An antibody Fv against YhbY, swap by swap

The starting design was an antibody Fv modelled against a largely helical face of YhbY, a ribosome assembly RNA-binding protein from Planctomycetota.

Target sequence: MDPAQRRTLKTQAHHLKHRMTIGKAGVNDAVIETIRRHFDHVELLKIRMTMDDAAEVDLAGEEIASRVPCEFIARVGHVGIFFRSQQEQPASPVSASDASLDAASGESTVSPL

Starting design: VH: QVQLVQSGAEVKKPGSSVKVSCKASGGTFTSKVFSWVRQAPGQGLEWMGWIIMRSGFTNYAQKFQGRVIITADESSNTAYMELNSLKSEDTAVYYCAKYEFLPPPTPLDNAGLVLLIWGQGTMVTVSS VL: DIVLTQTPLSLPVSLGDQASISCRSSQSLLESYIGSILHWYLQKPGQSPKLLIYKVSERFSGVPDRFSGSGSGTDFTLKISRVEAEDLGVYFCSQLGSSLVQTFGAGTKLELK

Folding the sequences together gives this model.
């Protein structure tokens, strides 16, 4: 992601309310699936994370980016800002739980050697 | 496929410094958390520190605190390790390695955070 | 820092033998939000280390089922049911705990008699 796009997305995110909170139990499969469902309807998410240490918050953000998948744009305090383009989620009037398979959802972002 | 490509071998004199680069390429939506690990000839693996590329947060092994500087440039997807005040015992292969989050055994477990992708290594020779 | 002690440091075998490698930690390795418990790597001559087993017992993709990991708390074991020539090399246990300090065992060299 180029720096200009990142700055634009950070500016847009300034006015958003956080949509969910991740507790100290951390990122699990249910959290990942909930985030995927949010991205069926929006491109930009604020997620509050309750870990004690900024490094722990950033590691949780990296996990989210890797597993959803999505872009981890920025962290402000304990709030992570995440982005995924709508073109990876073809428009459908049905709920996020009914999301169809498309090219963006068909591959793992983790590539073992 | 994610690949880590490191800078070439170096020969250094005692008291000098070395800076090794590690460029990540390939893959999208992958973690950007990197460690530097060294291996002296015939010896085991020795962790030097990690960096979170986006934030610049680092954590250094106590042995290297004050001598090692790990940095990153997110725009070029490159991590760097600088080791100062070199001694002959710093002769080693220096690896960069990238953490990845692997699926947990059960939905109730946390993901595995492992050094999955390793660079080819950079030989640094410190000759008296 | 958590110290990982591997035994034996050298394990001479014949092809077809069963091999067993121990890793003992200086503190109990508990599941943490950010950290992982125990992983095993193989480094073949002239190569970078490669992941074999993560989170004690999970074989990484492409790792043969003759490799198995077990253990809990402070005592962990890697077993090879029938050693093959491609299994020769140095085995390392590894952990990254809640302190976010990465540590490795000293290694076990699996070599022919």
């Amino acid at each position: 992601m180029d720096p200009a796009q990142r700055r634009t997305l950070k500016t847009q995110a300034h006015h958003l309310k956080h949509r969910m909170t991740i507790g100290k139990a951390g990122v699990n499969d249910a959290v990942i699936e909930t985030i995927r469902r949010h991205f069926d309807h929006v491109e930009l998410l604020k997620i509050r994370m309750t870990m004690d240490d900024a490094a722990e918050v950033d590691l949780a953000g990296e996990e989210i980016a890797s597993r959803v998948p999505c872009e981890f744009i920025a962290r402000v305090g304990h709030v992570g800002i995440f982005f995924r383009s709508q073109q990876e989620q073809p428009a459908s009037p049905v709920s996020a739980s009914d999301a169809s398979l498309d090219a963006a959802s068909g591959e793992s972002t983790v590539s073992p050697l | 496929q994610v690949q880590l490509v490191q800078s070439g071998a170096e020969v250094k004199k005692p008291g000098s410094s070395v800076k090794v680069s590690c460029k990540a390429s390939g893959g999208t939506f992958t973690s950007k958390v990197f460690s530097w690990v060294r291996q002296a000839p015939g010896q085991g693996l020795e962790w030097m520190g990690w960096i979170i590329m986006r934030s610049g947060f680092t954590n250094y092994a106590q042995k290297f605190q004050g001598r090692v500087i790990i940095t990153a440039d997110e725009s070029s997807n490159t991590a760097y390790m600088e080791l100062n005040s070199l001694k002959s015992e710093d002769t080693a292969v220096y690896y960069c390695a990238k953490y990845e989050f692997l699926p947990p055994p059960t939905p109730l477990d946390n993901a595995g955070l492992v050094l999955l992708i390793w660079g080819q290594g950079t030989m640094v020779t410190v000759s008296s | 820092d958590i110290v990982l002690t591997q035994t034996p440091l050298s394990l001479p075998v014949s092809l077809g033998d069963q091999a067993s490698i121990s890793c003992r930690s200086s503190q109990s390795l508990l599941e943490s939000y950010i950290g992982s418990i125990l992983h095993w790597y193989l480094q073949k001559p002239g190569q970078s280390p490669k992941l074999l087993i993560y989170k004690v017992s999970e074989r990484f993709s492409g790792v043969p089922d003759r490799f198995s990991g077990s253990g809990s708390g402070t005592d962990f074991t890697l077993k090879i049911s029938r050693v093959e020539a491609e299994d020769l090399g140095v085995y390392f246990c590894s952990q990254l705990g809640s302190s976010l300090v990465q540590t490795f065992g000293a290694g076990t060299k699996l070599e022919l008699k």

Numbering here is sequential along each chain. VH Val33 and Ile52, with VL Ile34 and Leu100, gathered around target Leu59. Beside them, VH Arg54 formed salt bridges with target Asp58 and Glu62, while VH Phe29, Phe57 and Phe101 and VL Tyr33 covered the surrounding surface. This design was the first reference, the running best on which each trial was built and judged. All structures and binding changes came from a prediction model's assessment of each variant's interface, not from measurement.

Trial 1 combined VH F29L and L102F, and was predicted to bind worse. VH Phe29 had rested against target Pro69, Cys70 and Glu71, whereas VH Leu102 had no stable partner. Losing the ring may have mattered, but the variant could not be placed reliably and neither swap was tested alone.

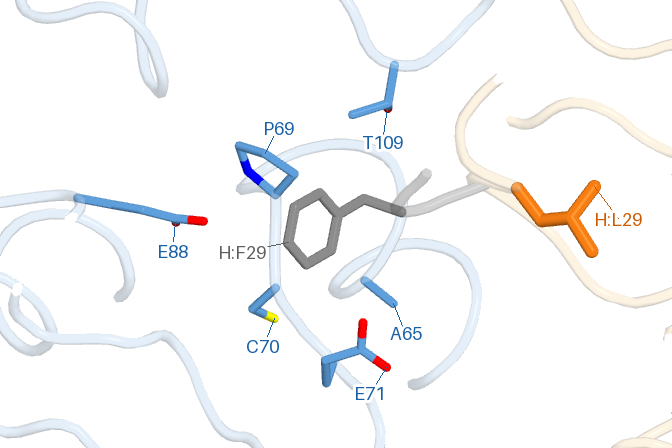
VH F29L laid onto the reference pose, with the old side chain gray, the new one orange, and target residues including Pro69, Cys70 and Glu71 blue. Here and below, any dashes link polar atoms that lie close in one sampled model; some don't hold up in repeat predictions, and the text doesn't count them.

Trial 2 made VH S31V with VL Y33F and L100I, and predicted affinity was lower. VH Ser31 had grazed target Glu62 and Ser66, VL Tyr33 had met target Gly26 and Ala60, and VL Leu100 had touched target Leu59. Removing hydroxyls and moving a branch are modest changes, yet the pose became too uncertain to show a cause.

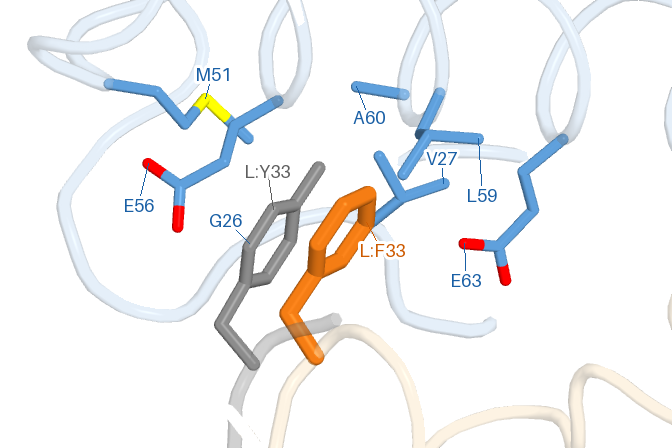
VL Y33F near target Gly26, Ala60 and Glu63.

Trial 3, with VH S31P and VL S61N and S99N, was predicted to bind better. VH Pro31 brushed target Glu62 and Ser66 just as serine had, neither VL position engaged the target, and VH Val33 lost touch with target Glu62. The contacts did not explain the gain, though proline may have steadied its loop. This became the reference.

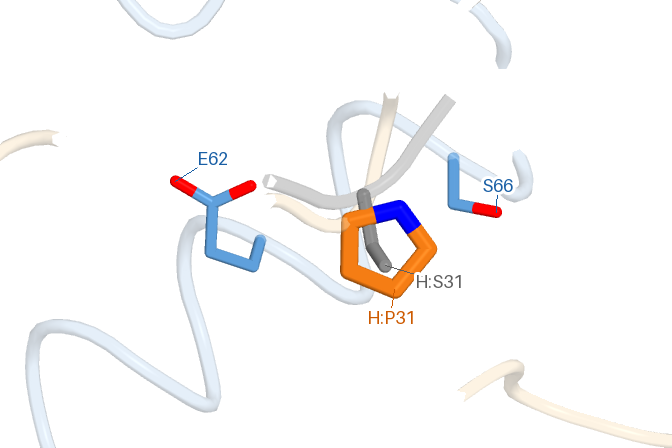
VH S31P beside target Glu62 and Ser66.

Trial 4 brought together VH F57T and T106S and VL I34G, leaving predicted affinity about the same. VH Phe57 had covered target Ala54, Ala55, Asp58 and Arg75; in a shifted pose, threonine kept Ala55 and hydrogen-bonded to Asp58. VL Gly34 gave up isoleucine's contact with target Glu56 and Leu59, and VH position 106 stayed unengaged. Gains and losses may have cancelled, and the reference stood.

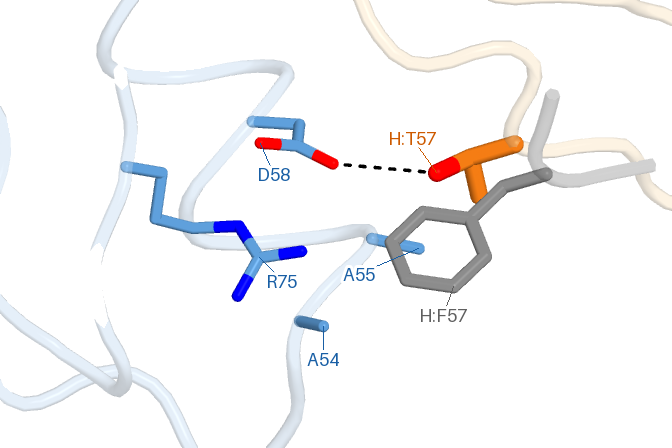
VH F57T with target Ala54, Ala55, Asp58 and Arg75.

In trial 5, VH F101Y alone was predicted to diminish binding. Phenylalanine had lain against target Glu62 and Glu63. Tyrosine appeared in a different pose, beside target Ala54 and Ala55 and hydrogen-bonded to Asp58 and Arg75. Those new bonds apparently did not repay the loss of the earlier arrangement.

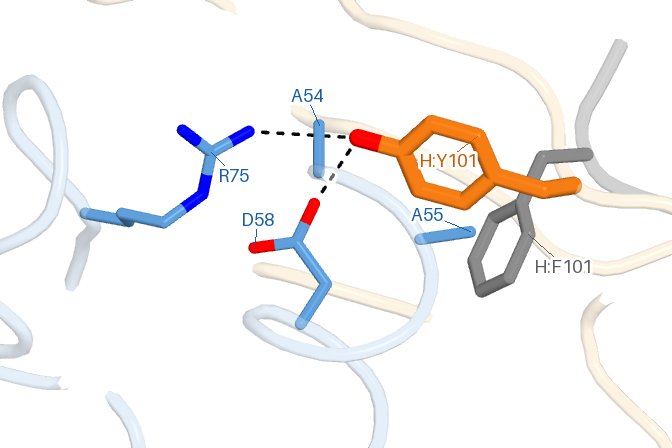
VH F101Y, with the reference laid onto the new pose, near target Ala54, Ala55, Asp58 and Arg75.

Trial 6, VH R54H, was less likely to bind, by the model. Although close to the positive target Arg6, arginine had made a salt bridge with target Glu62 and both packed against Phe72 and hydrogen-bonded to its backbone. Histidine, shorter and mostly uncharged, only skimmed Glu62 and Phe72, probably taking up room without replacing those bonds.

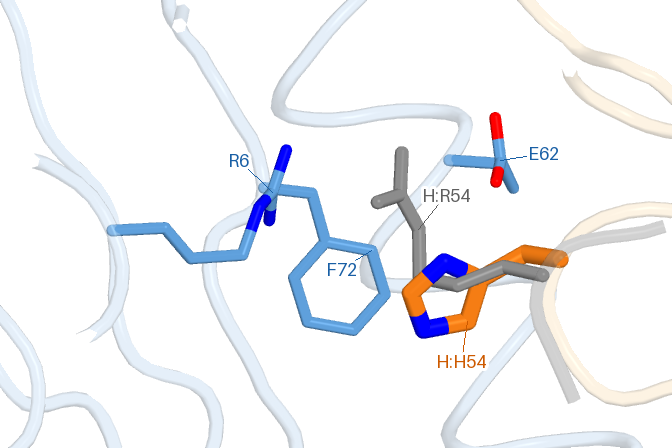
VH R54H among target Arg6, Glu62 and Phe72.

Trial 7 introduced VH K32H, and predicted binding was essentially unchanged. The pose shifted, but the hydrogen bond to target Glu62 survived, presumably because it came from the binder's backbone and did not need the lysine side chain. The swap was not kept.

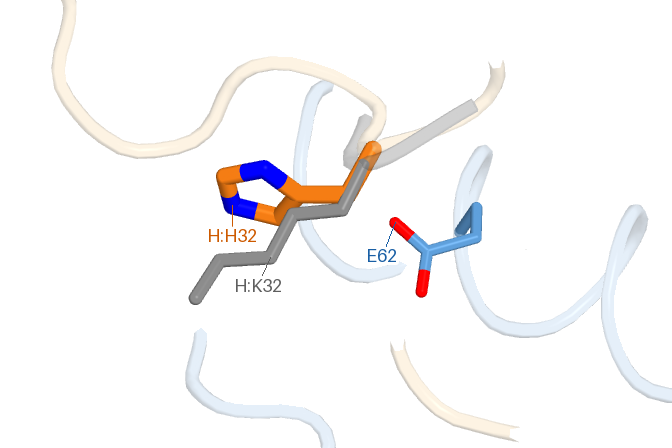
VH K32H next to target Glu62.

In trial 8, VH P104G was predicted to boost binding. Neither residue held the target itself. Farther along the loop, however, the backbone of VH Pro107 gained hydrogen bonds to the backbone of target Asp29 and Ala30, and that of VH Leu108 bonded to target Asn28. Glycine's flexibility probably let the loop settle there, an example of a swap acting through its neighbours. This became the reference.

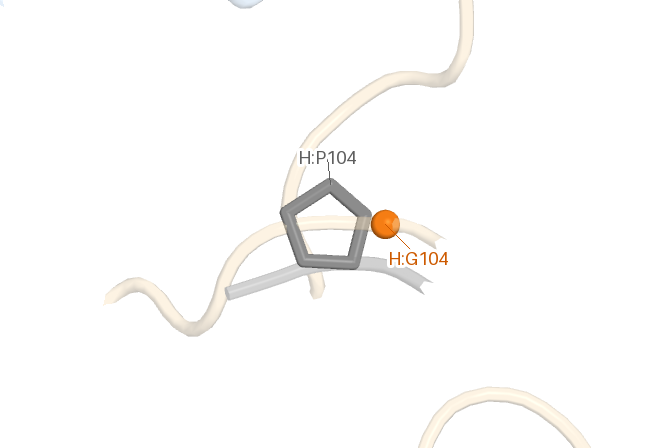
VH P104G, with no target residue near enough to draw.

Trial 9 carried VH R54Y, T106R and L108P, and predicted affinity was far lower. VH Tyr54 lay along target Phe72 to Ala74, bonding to the backbone of Arg75 instead of Phe72. VH position 106 still only grazed target Asp29. Proline, which has no backbone NH to donate, lost VH Leu108's bond to target Asn28, and the neighbouring bond to Asp29 also went. Loop disruption was a plausible cause, though not an isolated one.

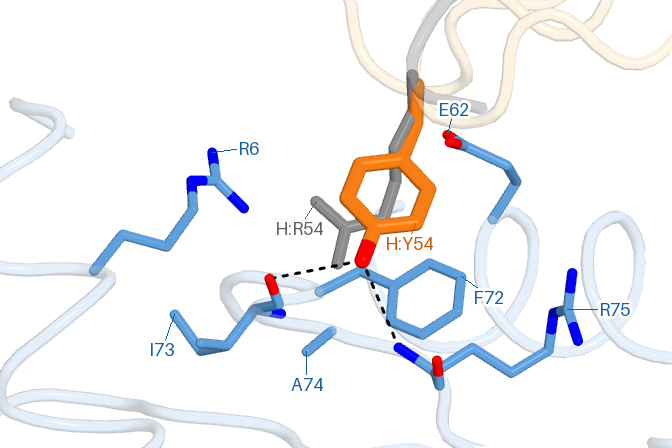
VH R54Y with target Arg6, Glu62 and Phe72 through Arg75.

Trial 10, combining VH F29S and P103L with VL Y33P, was predicted to bind worse. VH Ser29 let go of target Pro69 to Glu71, while VH Leu103 settled against target Arg67. VL Tyr33 had spanned target Gly26, Val27, Met51 and Ala60, but proline reached only Ala25 and Gly26. The missing rings may have contributed, as may the loss of VH Pro107's backbone bonds.

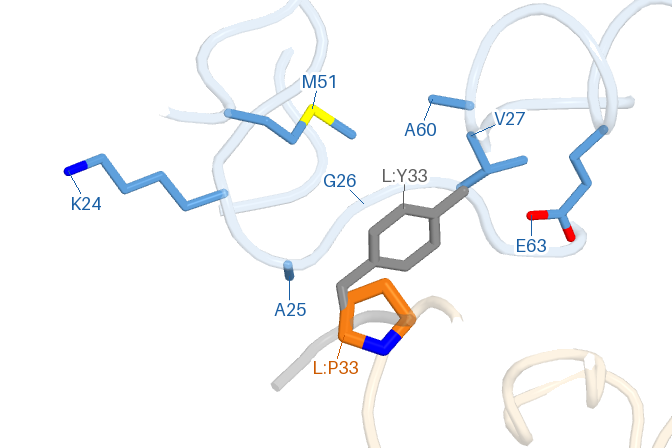
VL Y33P near target Ala25, Gly26, Val27, Met51 and Ala60.

With VH I52R in trial 11, the design was far less likely to bind, by the model. Isoleucine had nestled against target Ala55, Asp58 and Leu59, and no dependable pose emerged for arginine. Despite the acidic residues nearby, this spot seemed to suit a compact nonpolar side chain over a long charged one.

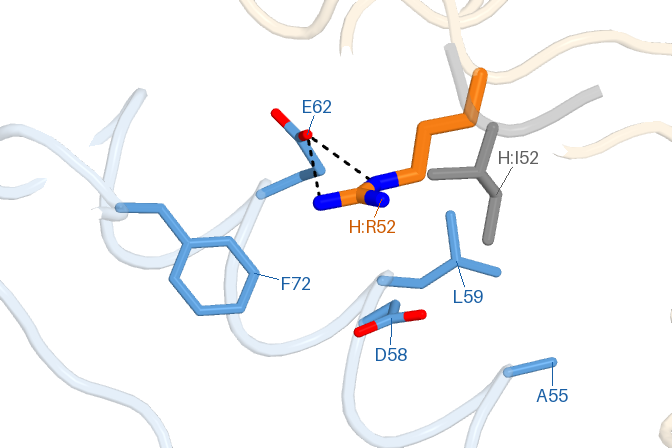
VH I52R beside target Ala55, Asp58 and Leu59.

Trial 12 paired VH K32R with VL I34L, and predicted affinity was higher. As the pose shifted, VH Arg32 kept the backbone bond to target Glu62, and VL Leu34 reached target Glu56 as well as Leu59. Leucine's shape may have fitted the helix better, though the credit could not be divided. Both swaps entered the reference.

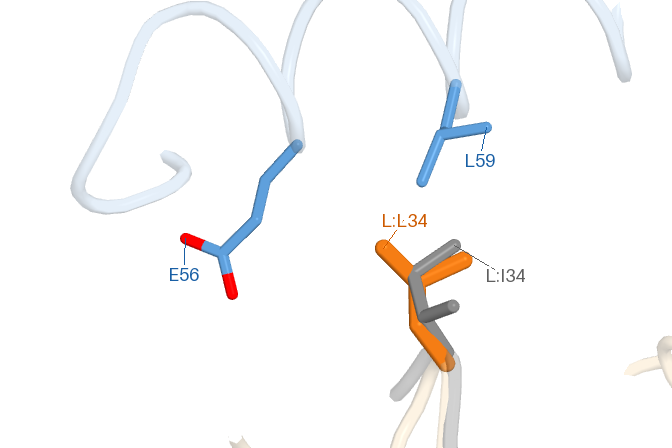
VL I34L with target Glu56 and Leu59.

Trial 13 made VH R54S and F57T, and was predicted to bind about as well. Serine gave up arginine's salt bridge to target Glu62 and its bonds to the backbone of Phe72 and Ile73, but hydrogen-bonded to Glu62 in a shifted pose. VH Thr57 only brushed target Ala55 and Asp58. Relief of repulsion from target Arg6 may have helped offset the losses. The reference stayed.

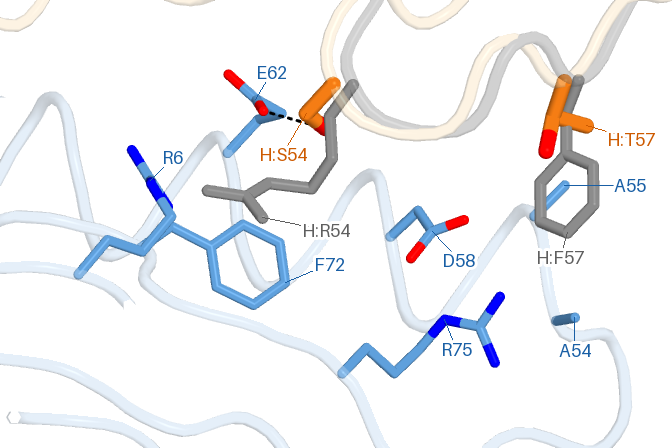
VH R54S and F57T with target Arg6, Ala55, Asp58, Glu62 and Phe72.

In trial 14, VH I52L and S55R with VL E31Y were predicted to diminish binding. VH Leu52 touched target Asp58 and Glu62, abandoning Ala55 and Leu59. VH Arg55 replaced a hydrogen bond to target Asp58 with a salt bridge, but approached the positive target Arg75. VL position 31 remained unengaged. The pose shifted and VH Arg54 lost its own salt bridge, so the new charge pair probably bought little.

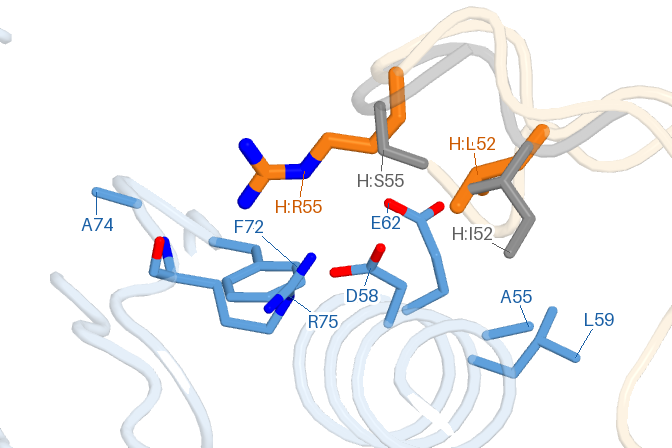
VH I52L and S55R near target Ala55, Asp58, Leu59, Glu62 and Arg75.

Trial 15, VH V33N and D109K, was predicted to bind far worse. Polar asparagine lost valine's contact with target Leu59. VH Asp109 had skimmed target Asn28 and Asp29, and lysine skimmed only Asn28. The pose shifted, and VH Pro107 lost its bond to target Ala30. Either the lost packing or the charge reversal could have been responsible.

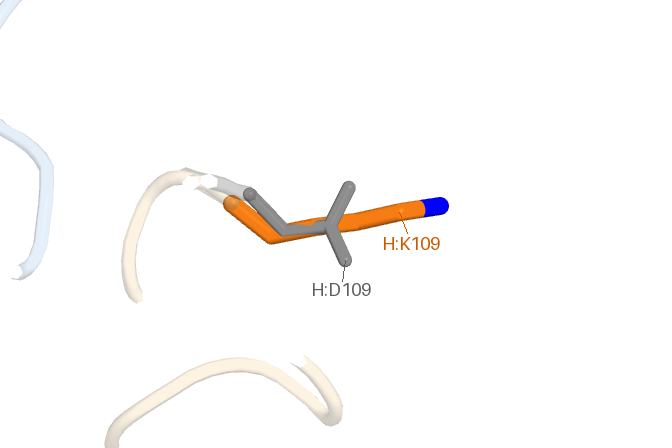
VH D109K, with no target residue within drawing range.

Trial 16 combined VH I52A and F101E with VL Y33M, and predicted affinity was much lower. VH Ile52 had covered target Ala55, Asp58 and Leu59, while VH Phe101 had leaned on target Glu63 and VL Tyr33 had hydrogen-bonded to it. The variant had no trustworthy pose, so reduced packing and repulsion between glutamates were only possible explanations.

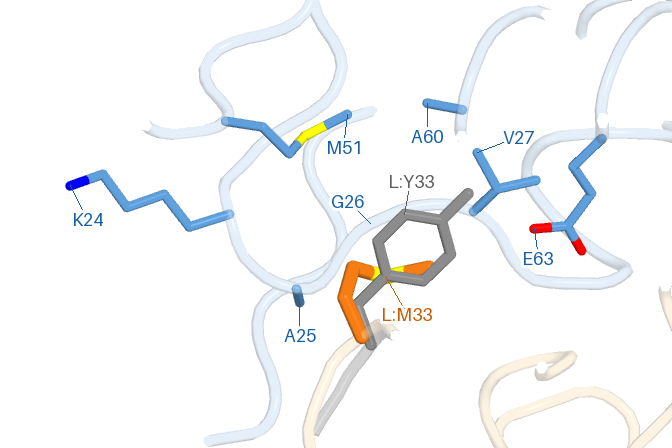
VL Y33M laid onto the reference pose near target Gly26, Val27, Met51, Ala60 and Glu63.

The best design was that of trial 12, carrying VH S31P, K32R and P104G with VL I34L, S61N and S99N. It was predicted to bind far better than the start, with a confidently modelled interface.

Final design: VH: QVQLVQSGAEVKKPGSSVKVSCKASGGTFTPRVFSWVRQAPGQGLEWMGWIIMRSGFTNYAQKFQGRVIITADESSNTAYMELNSLKSEDTAVYYCAKYEFLPGPTPLDNAGLVLLIWGQGTMVTVSS VL: DIVLTQTPLSLPVSLGDQASISCRSSQSLLESYLGSILHWYLQKPGQSPKLLIYKVSERFNGVPDRFSGSGSGTDFTLKISRVEAEDLGVYFCSQLGSNLVQTFGAGTKLELK

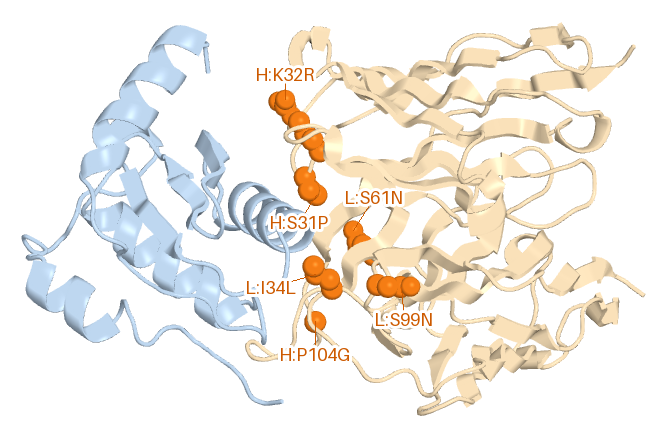
The whole final complex, with the target pale blue, the binder pale orange and the side chains that differ from the start as orange spheres.

Overall, the predictions favored nonpolar cover around target Leu59, supplied by VH Val33 and Ile52 and VL Leu34. They favored phenylalanine at VH 101 beside target Glu63 and, on evidence from combined swaps, tyrosine at VL 33 across target Gly26, Val27, Met51 and Ala60. Target Asp58 and Glu62 took polar partners in VH Ser55, VH Arg54 and the backbone of VH 32, although serine at VH 54 with threonine at VH 57 was tolerated. Glycine at VH 104 was favored, with its loop's backbone bonded to target Asn28 through Ala30. The clearest things to avoid were arginine at VH 52, histidine at VH 54 and tyrosine at VH 101, along with combinations that put a polar residue at VH 33 or broke that loop's backbone bonds.